# Substitutions in a nanobody against a Xanthomonadales ADP-ribosyl-(dinitrogen reductase) hydrolase

Target sequence, possibly a single domain: MIIPEPILAKIGTASHGNVSRREVEECFFNNAGRYATDTRPEHRSHGGSPTYWFVAETNHRRLLKIMFVRDGQDIHLKSAYPAAVHVAELFNRKTK

Starting nanobody, numbered sequentially like the target: EVQLVESGGGLVQAGGSLRLSCAASGSIYRFFIMRWYRQAPGKQRELVASIMNSGLTQYVDSVKGRFTISRDNAENTLYLQMNSLKPEDTAVYYCWDFDLLEGLRNYWGQGTQVTVSS

Here is the predicted structure of the unmutated complex.
């Protein structure tokens, strides 16, 4: 997993919920293998690849929304921030 | 398309060791997360261990210090070294991987039986 330095700095700010690299890693470990696709054109990466996202807990029960894109044989984190209840509910509906 | 084939299961006495392997074939790509799960008869499948492509690992509490997950990226192979085995470790062990190809697919192996006698 690749977390670009600008992304790491952004998610670590108070305005984005003080999310650490470790918390992002925990969310990937704790994810039940379900991912949603954001198909909105304004959220596609350079080159047209969709943004994938999921909601999962950290090891300390902090609920985060994680957004990433695929880059060859790896992923790049796009964003991470605390998930609202309605976002978690939407994730569950889209991945059932 | 990815195929996962587990091996290394068998019958072992309590306190013994086994090393499970999971060979991945099909598409050439680096797995982002690979996992071992296990399922005992009449129970739900449970997570045992996970490894990221970075080498970072996580374990369920009941196997910490006894089991070691590892991967060989060059051979596309996942391992589980199981030491100090207990009868409660008896289960079918499955490897799992997450494929980031179109459709967000994940793959399961067919499983390998581990039986630990007291």
């Amino acid at each position: 997993m690749i977390i670009p330095e600008p992304i790491l700095a952004k998610i670590g700010t108070a305005s984005h919920g003080n999310v650490s690299r470790r918390e992002v890693e925990e969310c990937f470990f704790n994810n039940a293998g379900r991912y949603a696709t954001d198909t909105r054109p304004e959220h596609r990466s350079h080159g047209g690849s969709p943004t994938y996202w999921f909601v999962a807990e950290t090891n300390h029960r902090r609920l985060l929304k994680i957004m990433f894109v695929r880059d060859g044989q790896d992923i790049h984190l796009k964003s991470a921030y605390p998930a609202a209840v309605h976002v978690a509910e939407l994730f569950n509906r889209k991945t059932k | 398309e990815v195929q996962l084939v587990e091996s290394g299961g068998g019958l072992v006495q309590a306190g013994g060791s086994l090393r499970l392997s999971c060979a991945a074939s099909g598409s050439i790509y680096r797995f982002f997360i690979m996992r071992w799960y296990r399922q005992a008869p009449g129970k739900q499948r449970e997570l045992v261990a996970s490894i990221m492509n970075s080498g970072l690992t996580q374990y369920v509490d009941s196997v910490k210090g006894r089991f070691t997950i590892s991967r060989d990226n060059a051979e596309n192979t996942l391992y589980l070294q199981m030491n100090s085995l207990k009868p409660e470790d008896t289960a079918v062990y499955y490897c799992w991987d997450f494929d980031l190809l179109e459709g967000l697919r994940n793959y399961w192996g067919q499983g390998t039986q581990v039986t630990v006698s007291s």

All structures and changes in binding described here were predicted, not measured.

## The CDR loops and target Phe29, Tyr35 and Arg70

Given Tyr29Leu + Ser50Asp + Leu101Arg + Glu102Asn in round 1, the variant was expected to fall far short of the starting design, the first incumbent, in binding. No reliable pose emerged. Binder Tyr29 had rested on target Gln73 and binder Ser50 on target Phe29, while in CDR3 Leu101 grazed target Arg70 and Glu102 had no stable partner. Placing a carboxylate against an aromatic ring, or one arginine near another, could have been costly, but the round did not separate these effects.

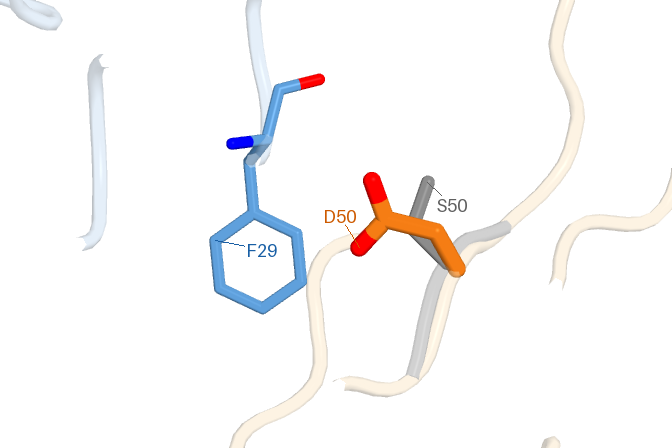
Ser50Asp near target Phe29, with the variant overlaid on the earlier pose; in close-ups the old side chain is gray, the new one orange and target residues blue. Only one of the repeated predictions is pictured each time, with dashes for its possible hydrogen bonds; some don't hold up in repeat predictions, and the text doesn't count them.

In round 2, Phe98Leu improved predicted affinity over the incumbent and was carried forward. This CDR3 position packed against target Tyr35 both before and after. An aromatic ring was therefore dispensable, and the smaller leucine may have fitted the tyrosine more comfortably.

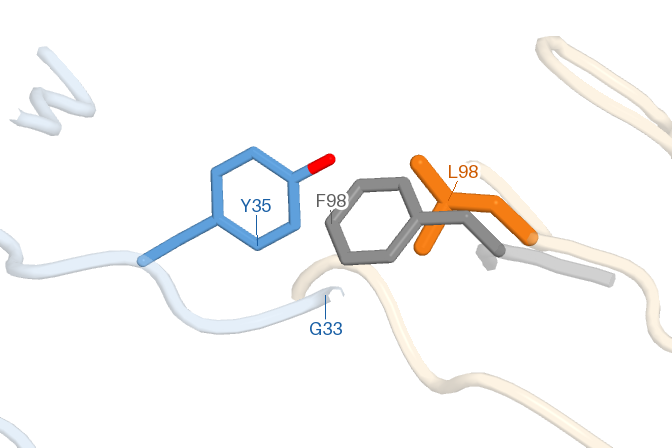
Phe98Leu with target Gly33 and Tyr35.

Computationally, the round 3 binder carrying Tyr29Asn + Thr57Phe + Gln58Tyr + Asn106Gln bound far less favorably than the incumbent. It could not be placed reliably. Binder Tyr29, Thr57 and Asn106 had only brushed target Gln73, Phe29 and Gly33, respectively, whereas Gln58 in CDR2 had packed on target Phe29 and hydrogen-bonded to target Asn59. The new aromatic side chains may have crowded this patch, although neither was tested alone.

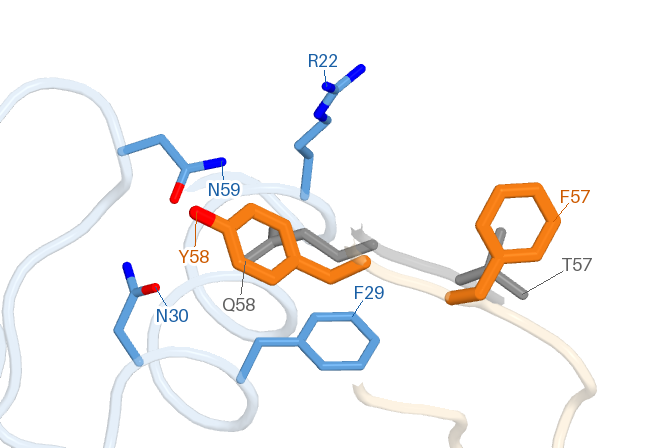
Gln58Tyr and Thr57Phe with target Arg22, Phe29, Asn30 and Asn59.

For Leu100Val + Asn106Gln in round 4, the prediction was better binding, and the variant became the incumbent. In CDR3, Val100 kept the backbone hydrogen bond to target Arg70 and the packing on target Gln73, Asp74 and Ile75, and now also packed on Arg70. Gln106, a methylene longer than asparagine, turned a glancing contact with target Gly33 into packing and a hydrogen bond to its backbone. Binder Leu101 also settled against target Gln73. Either substitution could have supplied the gain.

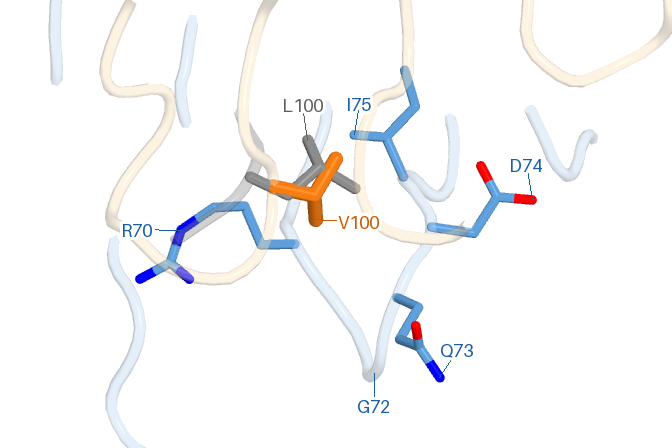
Leu100Val with target Arg70, Gly72, Gln73, Asp74 and Ile75.

Given Phe32Tyr + Ile51Val + Gln58Asn + Val100Tyr in round 5, the variant was expected to bind far more weakly than the incumbent. Its pose was unresolved. Phe32 in CDR1 had lain against the nonpolar target residues Met1, Phe28 and Ile75, and binder Ile51 had skimmed target Phe29. A shorter amide at binder position 58 may have failed to reach its hydrogen-bond partners, by then target Asn30 and Asn59, and tyrosine may have overfilled the site of Val100.

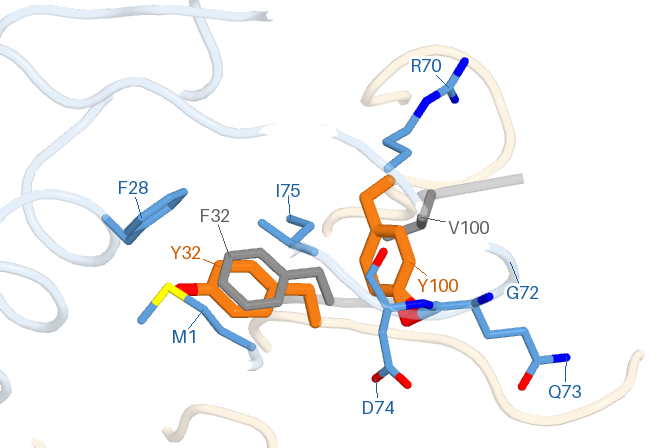
Val100Tyr and Phe32Tyr with target Met1, Phe28, Arg70 and Gly72 through Ile75.

With Leu98Met in round 6, predicted affinity stayed about level with the incumbent, which was retained. Methionine packed on target Tyr35 as leucine had, suggesting that either medium-sized nonpolar side chain suited this spot.

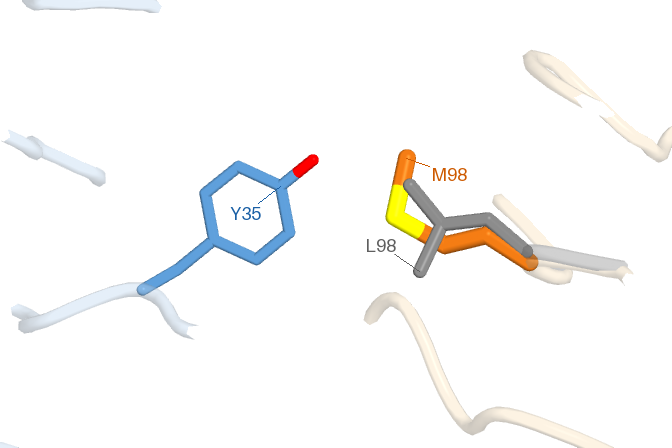
Leu98Met with target Tyr35.

## CDR2 and the target surface around Glu25 and Phe29

Computationally, the round 7 binder carrying Ile51Val + Met52Leu + Gln58Ile + Val100Tyr compared very unfavorably with the incumbent in binding. No dependable complex was obtained. Binder Met52 had packed on target Glu25 and Phe29, where a branched leucine might fit less readily, and isoleucine could not make the side-chain hydrogen bonds of Gln58. Ile51Val and Val100Tyr were shared with round 5, but neither was isolated.

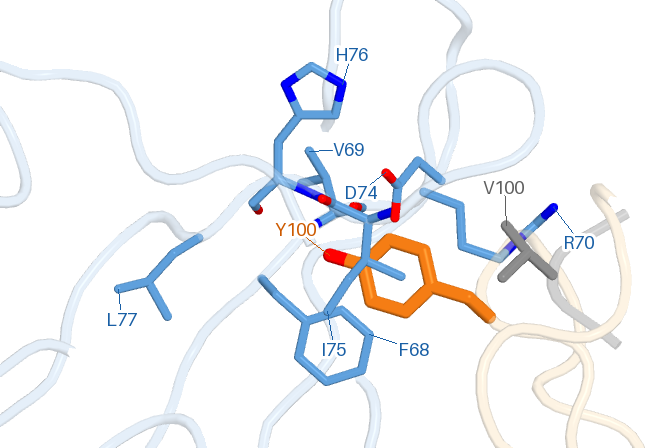
Val100Tyr, overlaid on the earlier pose, with target Phe68 through Arg70 and Asp74 through Leu77.

For Ile33Leu + Leu56Arg + Thr57Val + Leu101Ala in round 8, the computed call was better binding, and all were carried forward. Arg56 in CDR2 preserved the leucine's packing on target Glu25 and Phe29 and added a salt bridge to Glu25, despite the nearby positive charge of target Arg22. At CDR1 position 33, packing shifted from target Phe28 to Phe29. Binder Val57 remained marginal to target Phe29, and Ala101 exchanged packing on target Gln73 for light contact with Arg70, Gly72 and Gln73. The salt bridge was a plausible, though unisolated, source of the gain.

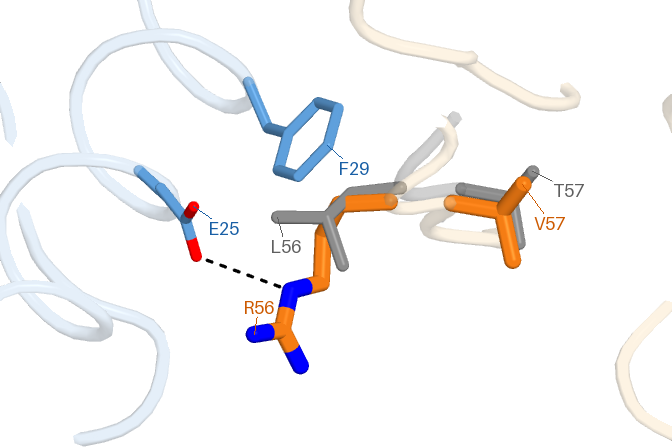
Leu56Arg and Thr57Val with target Glu25 and Phe29.

Given Arg56Trp in round 9, the variant was expected to fall far below the incumbent in binding. Tryptophan packed on target Arg22, Glu25 and Phe29 and removed the like-charge pairing, but gave up the salt bridge. The ion pair apparently outweighed the added surface. Because uncharged leucine had served here earlier, the bulk of the indole may also have mattered.

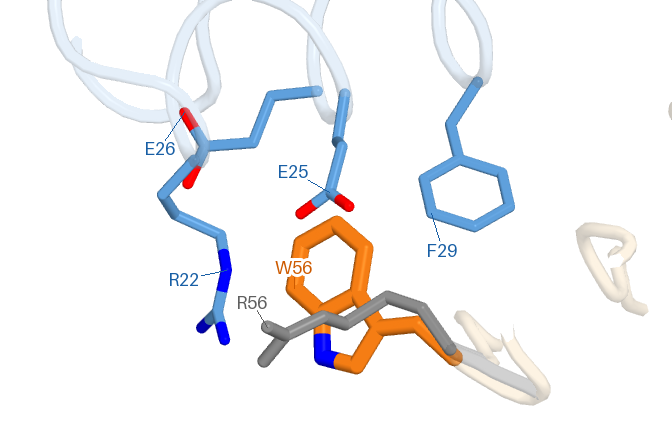
Arg56Trp with target Arg22, Glu25, Glu26 and Phe29.

In round 10, Ser50Asp sharply diminished predicted affinity relative to the incumbent. The small, neutral CDR2 serine had sat against target Phe29, and with aspartate no reliable pose remained. The likely cost was stripping water from a charge beside a nonpolar ring. This substitution alone might also have accounted for round 1.

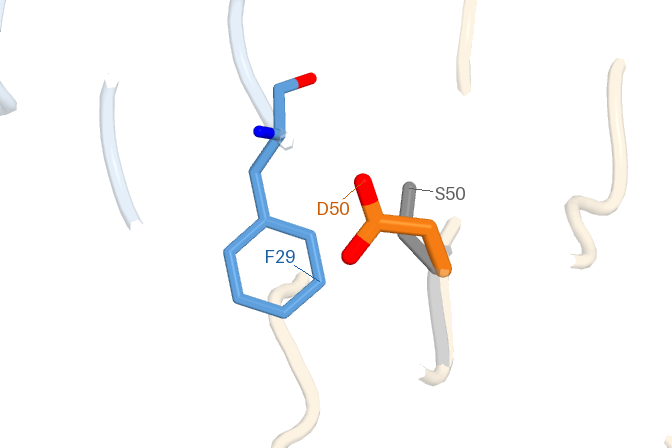
Ser50Asp, overlaid on the earlier pose, with target Phe29.

Computationally, the round 11 binder carrying Ser50Arg + Asn53Arg + Gln58Asp + Leu98Ile bound much less favorably than the incumbent. Its placement was uncertain. Asn53 in CDR2 had hydrogen-bonded to target Asp74 and the backbone of target Met1, a geometry that arginine might not reproduce. Binder positions 50 and 58 both brought charges toward target Phe29, while Ile98 altered the branching beside target Tyr35. No single cause could be assigned.

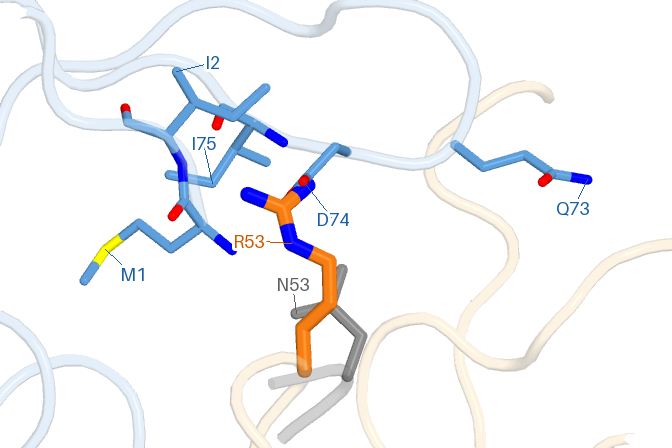
Asn53Arg, overlaid on the earlier pose, with target Met1, Ile2, Gln73, Asp74 and Ile75.

For Arg35Leu + Ser50Phe + Arg56Leu + Gln58Tyr in round 12, the prediction was far worse binding than the incumbent. The model again yielded no trustworthy pose. Binder Arg35, assigned to CDR1, had hydrogen-bonded to the backbone of target Phe28, Phe29 and Asn31, which a leucine side chain cannot do. The variant also lacked the charge that paired with target Glu25 and introduced bulky rings near target Phe29. Any of these could have contributed.

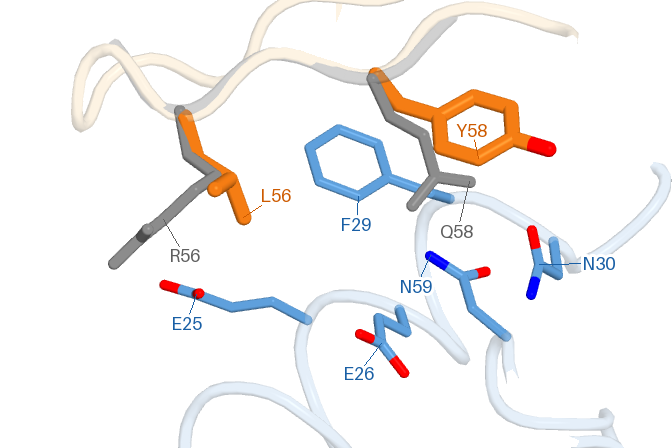
Arg56Leu and Gln58Tyr, overlaid on the earlier pose, with target Glu25, Glu26, Phe29, Asn30 and Asn59.

## CDR1 and target Met1, Phe28 and Gln73

Given Phe32Tyr + Glu102Leu in round 13, the variant was expected to trail the incumbent by a wide margin in binding. Binder Tyr32 still packed on target Met1 and Ile75 but lost Phe28, and binder Asn53 lost its hydrogen bonds to target Met1 and Asp74. In CDR3, the faint contact of Glu102 with target Arg70 disappeared with leucine. The added hydroxyl may have disturbed a close nonpolar fit, although removing a negative charge near Arg70 could also have contributed.

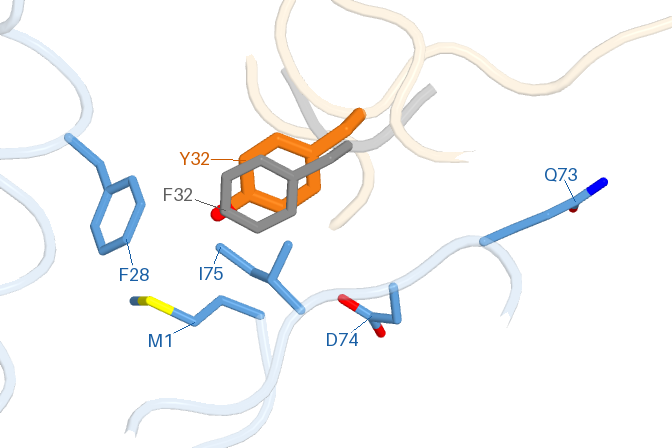
Phe32Tyr with target Met1, Phe28, Gln73, Asp74 and Ile75.

With Arg30Leu in round 14, predicted affinity was essentially unchanged, and the incumbent stood. The CDR1 arginine had packed on target Gln73, which leucine only grazed. That contact seemed to contribute little.

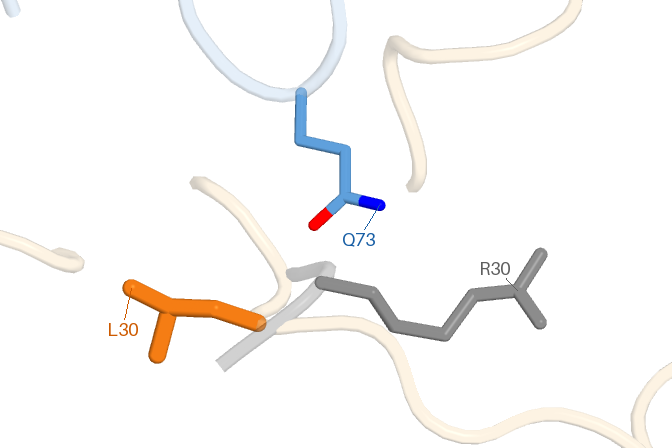
Arg30Leu with target Gln73.

Computationally, the round 15 binder carrying Phe32Leu + Met52Trp bound far less well than the incumbent. No convincing pose was found. Leucine at binder position 32 may have underfilled the space among target Met1, Phe28 and Ile75, while tryptophan at binder position 52 may have been too large and rigid against target Glu25 and Phe29. Their effects were not separated.

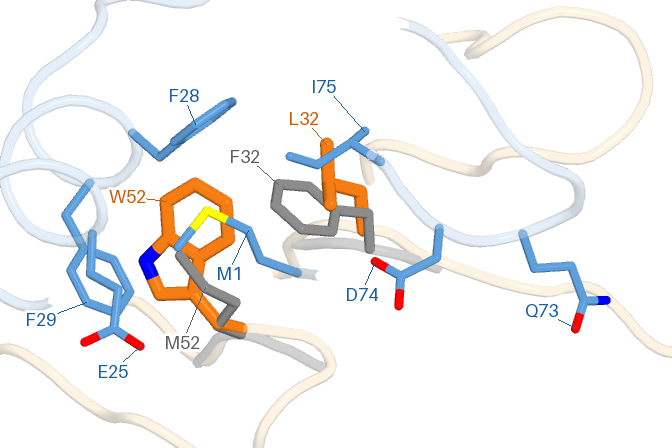
Phe32Leu and Met52Trp, overlaid on the earlier pose, with target Met1, Glu25, Phe28, Phe29 and Gln73 through Ile75.

For Tyr29Gln in round 16, the computed call was no appreciable difference in binding, so the incumbent remained. Both side chains made only passing contact with target Gln73, suggesting that this CDR1 ring was not needed.

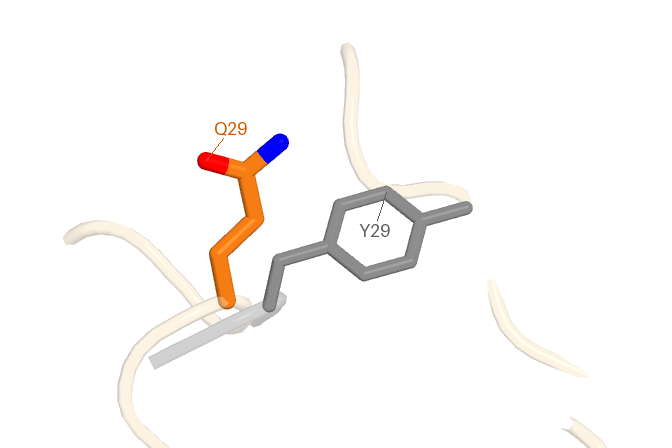
Tyr29Gln, with no target residue close enough to be drawn.

Given Tyr29Ser in round 17, the variant was expected to surpass the incumbent in binding, and it was adopted. Serine had no persistent target contact, but Asp99 in CDR3 gained a hydrogen bond to target Gln73. The benefit was probably indirect: a side chain smaller than tyrosine or glutamine may have left room for this pairing.

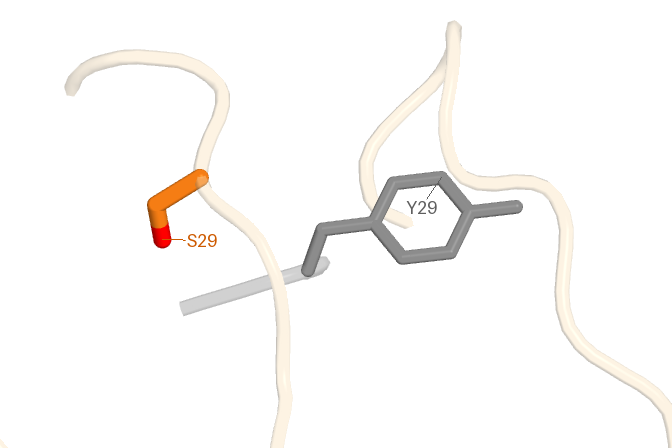
Tyr29Ser, with the old binder overlaid on the new pose and no target residue close enough to be drawn.

## The interface as a whole

The round 17 variant was the best overall, with a confidently modelled interface and far better predicted binding than the start. It carried Tyr29Ser + Ile33Leu + Leu56Arg + Thr57Val + Phe98Leu + Leu100Val + Leu101Ala + Asn106Gln.

Final sequence: EVQLVESGGGLVQAGGSLRLSCAASGSISRFFLMRWYRQAPGKQRELVASIMNSGRVQYVDSVKGRFTISRDNAENTLYLQMNSLKPEDTAVYYCWDLDVAEGLRQYWGQGTQVTVSS

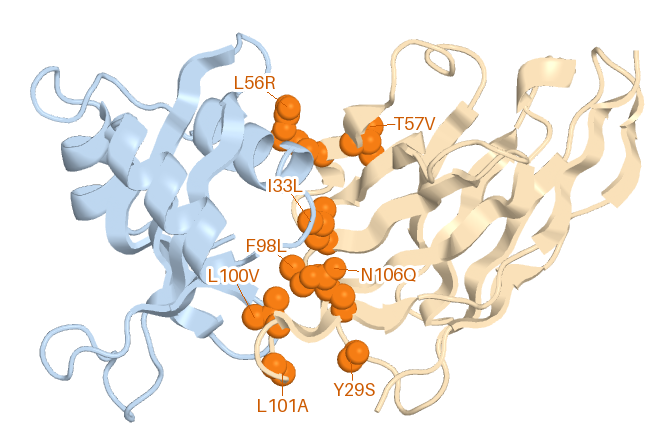
The final complex, with the target pale blue, the binder pale orange and side chains that differ from the start as orange spheres.

Around target Phe28 and Phe29, the predictions favored nonpolar packing from binder Phe32, Leu33 and Met52, with a small, neutral Ser50. The accompanying polar contacts came from binder Arg35 to the target backbone, Asn53 to target Met1 and Asp74, Gln58 to target Asn30 and Asn59, and the positively charged Arg56 to target Glu25. Several of these positions were changed only in combination, so their individual requirements remained inferences.

In CDR3, the predictions favored leucine or methionine at position 98 against target Tyr35, with Leu104 packing on target Tyr35, Tyr52, Phe68 and Arg70. Compact Val100 and Ala101 made backbone hydrogen bonds to target Arg70, Ala101 also bonded to the backbone of target Gly72, and Gln106 reached that of target Gly33. Serine was preferred at binder position 29, where it accompanied the bond from binder Asp99 to target Gln73.

The clearest substitutions to avoid, by prediction, were aspartate at binder position 50 and tryptophan at 56. Variants that replaced binder Phe32, Arg35, Met52, Asn53 or Gln58, or put tyrosine at position 100, also fared poorly, though always alongside other changes.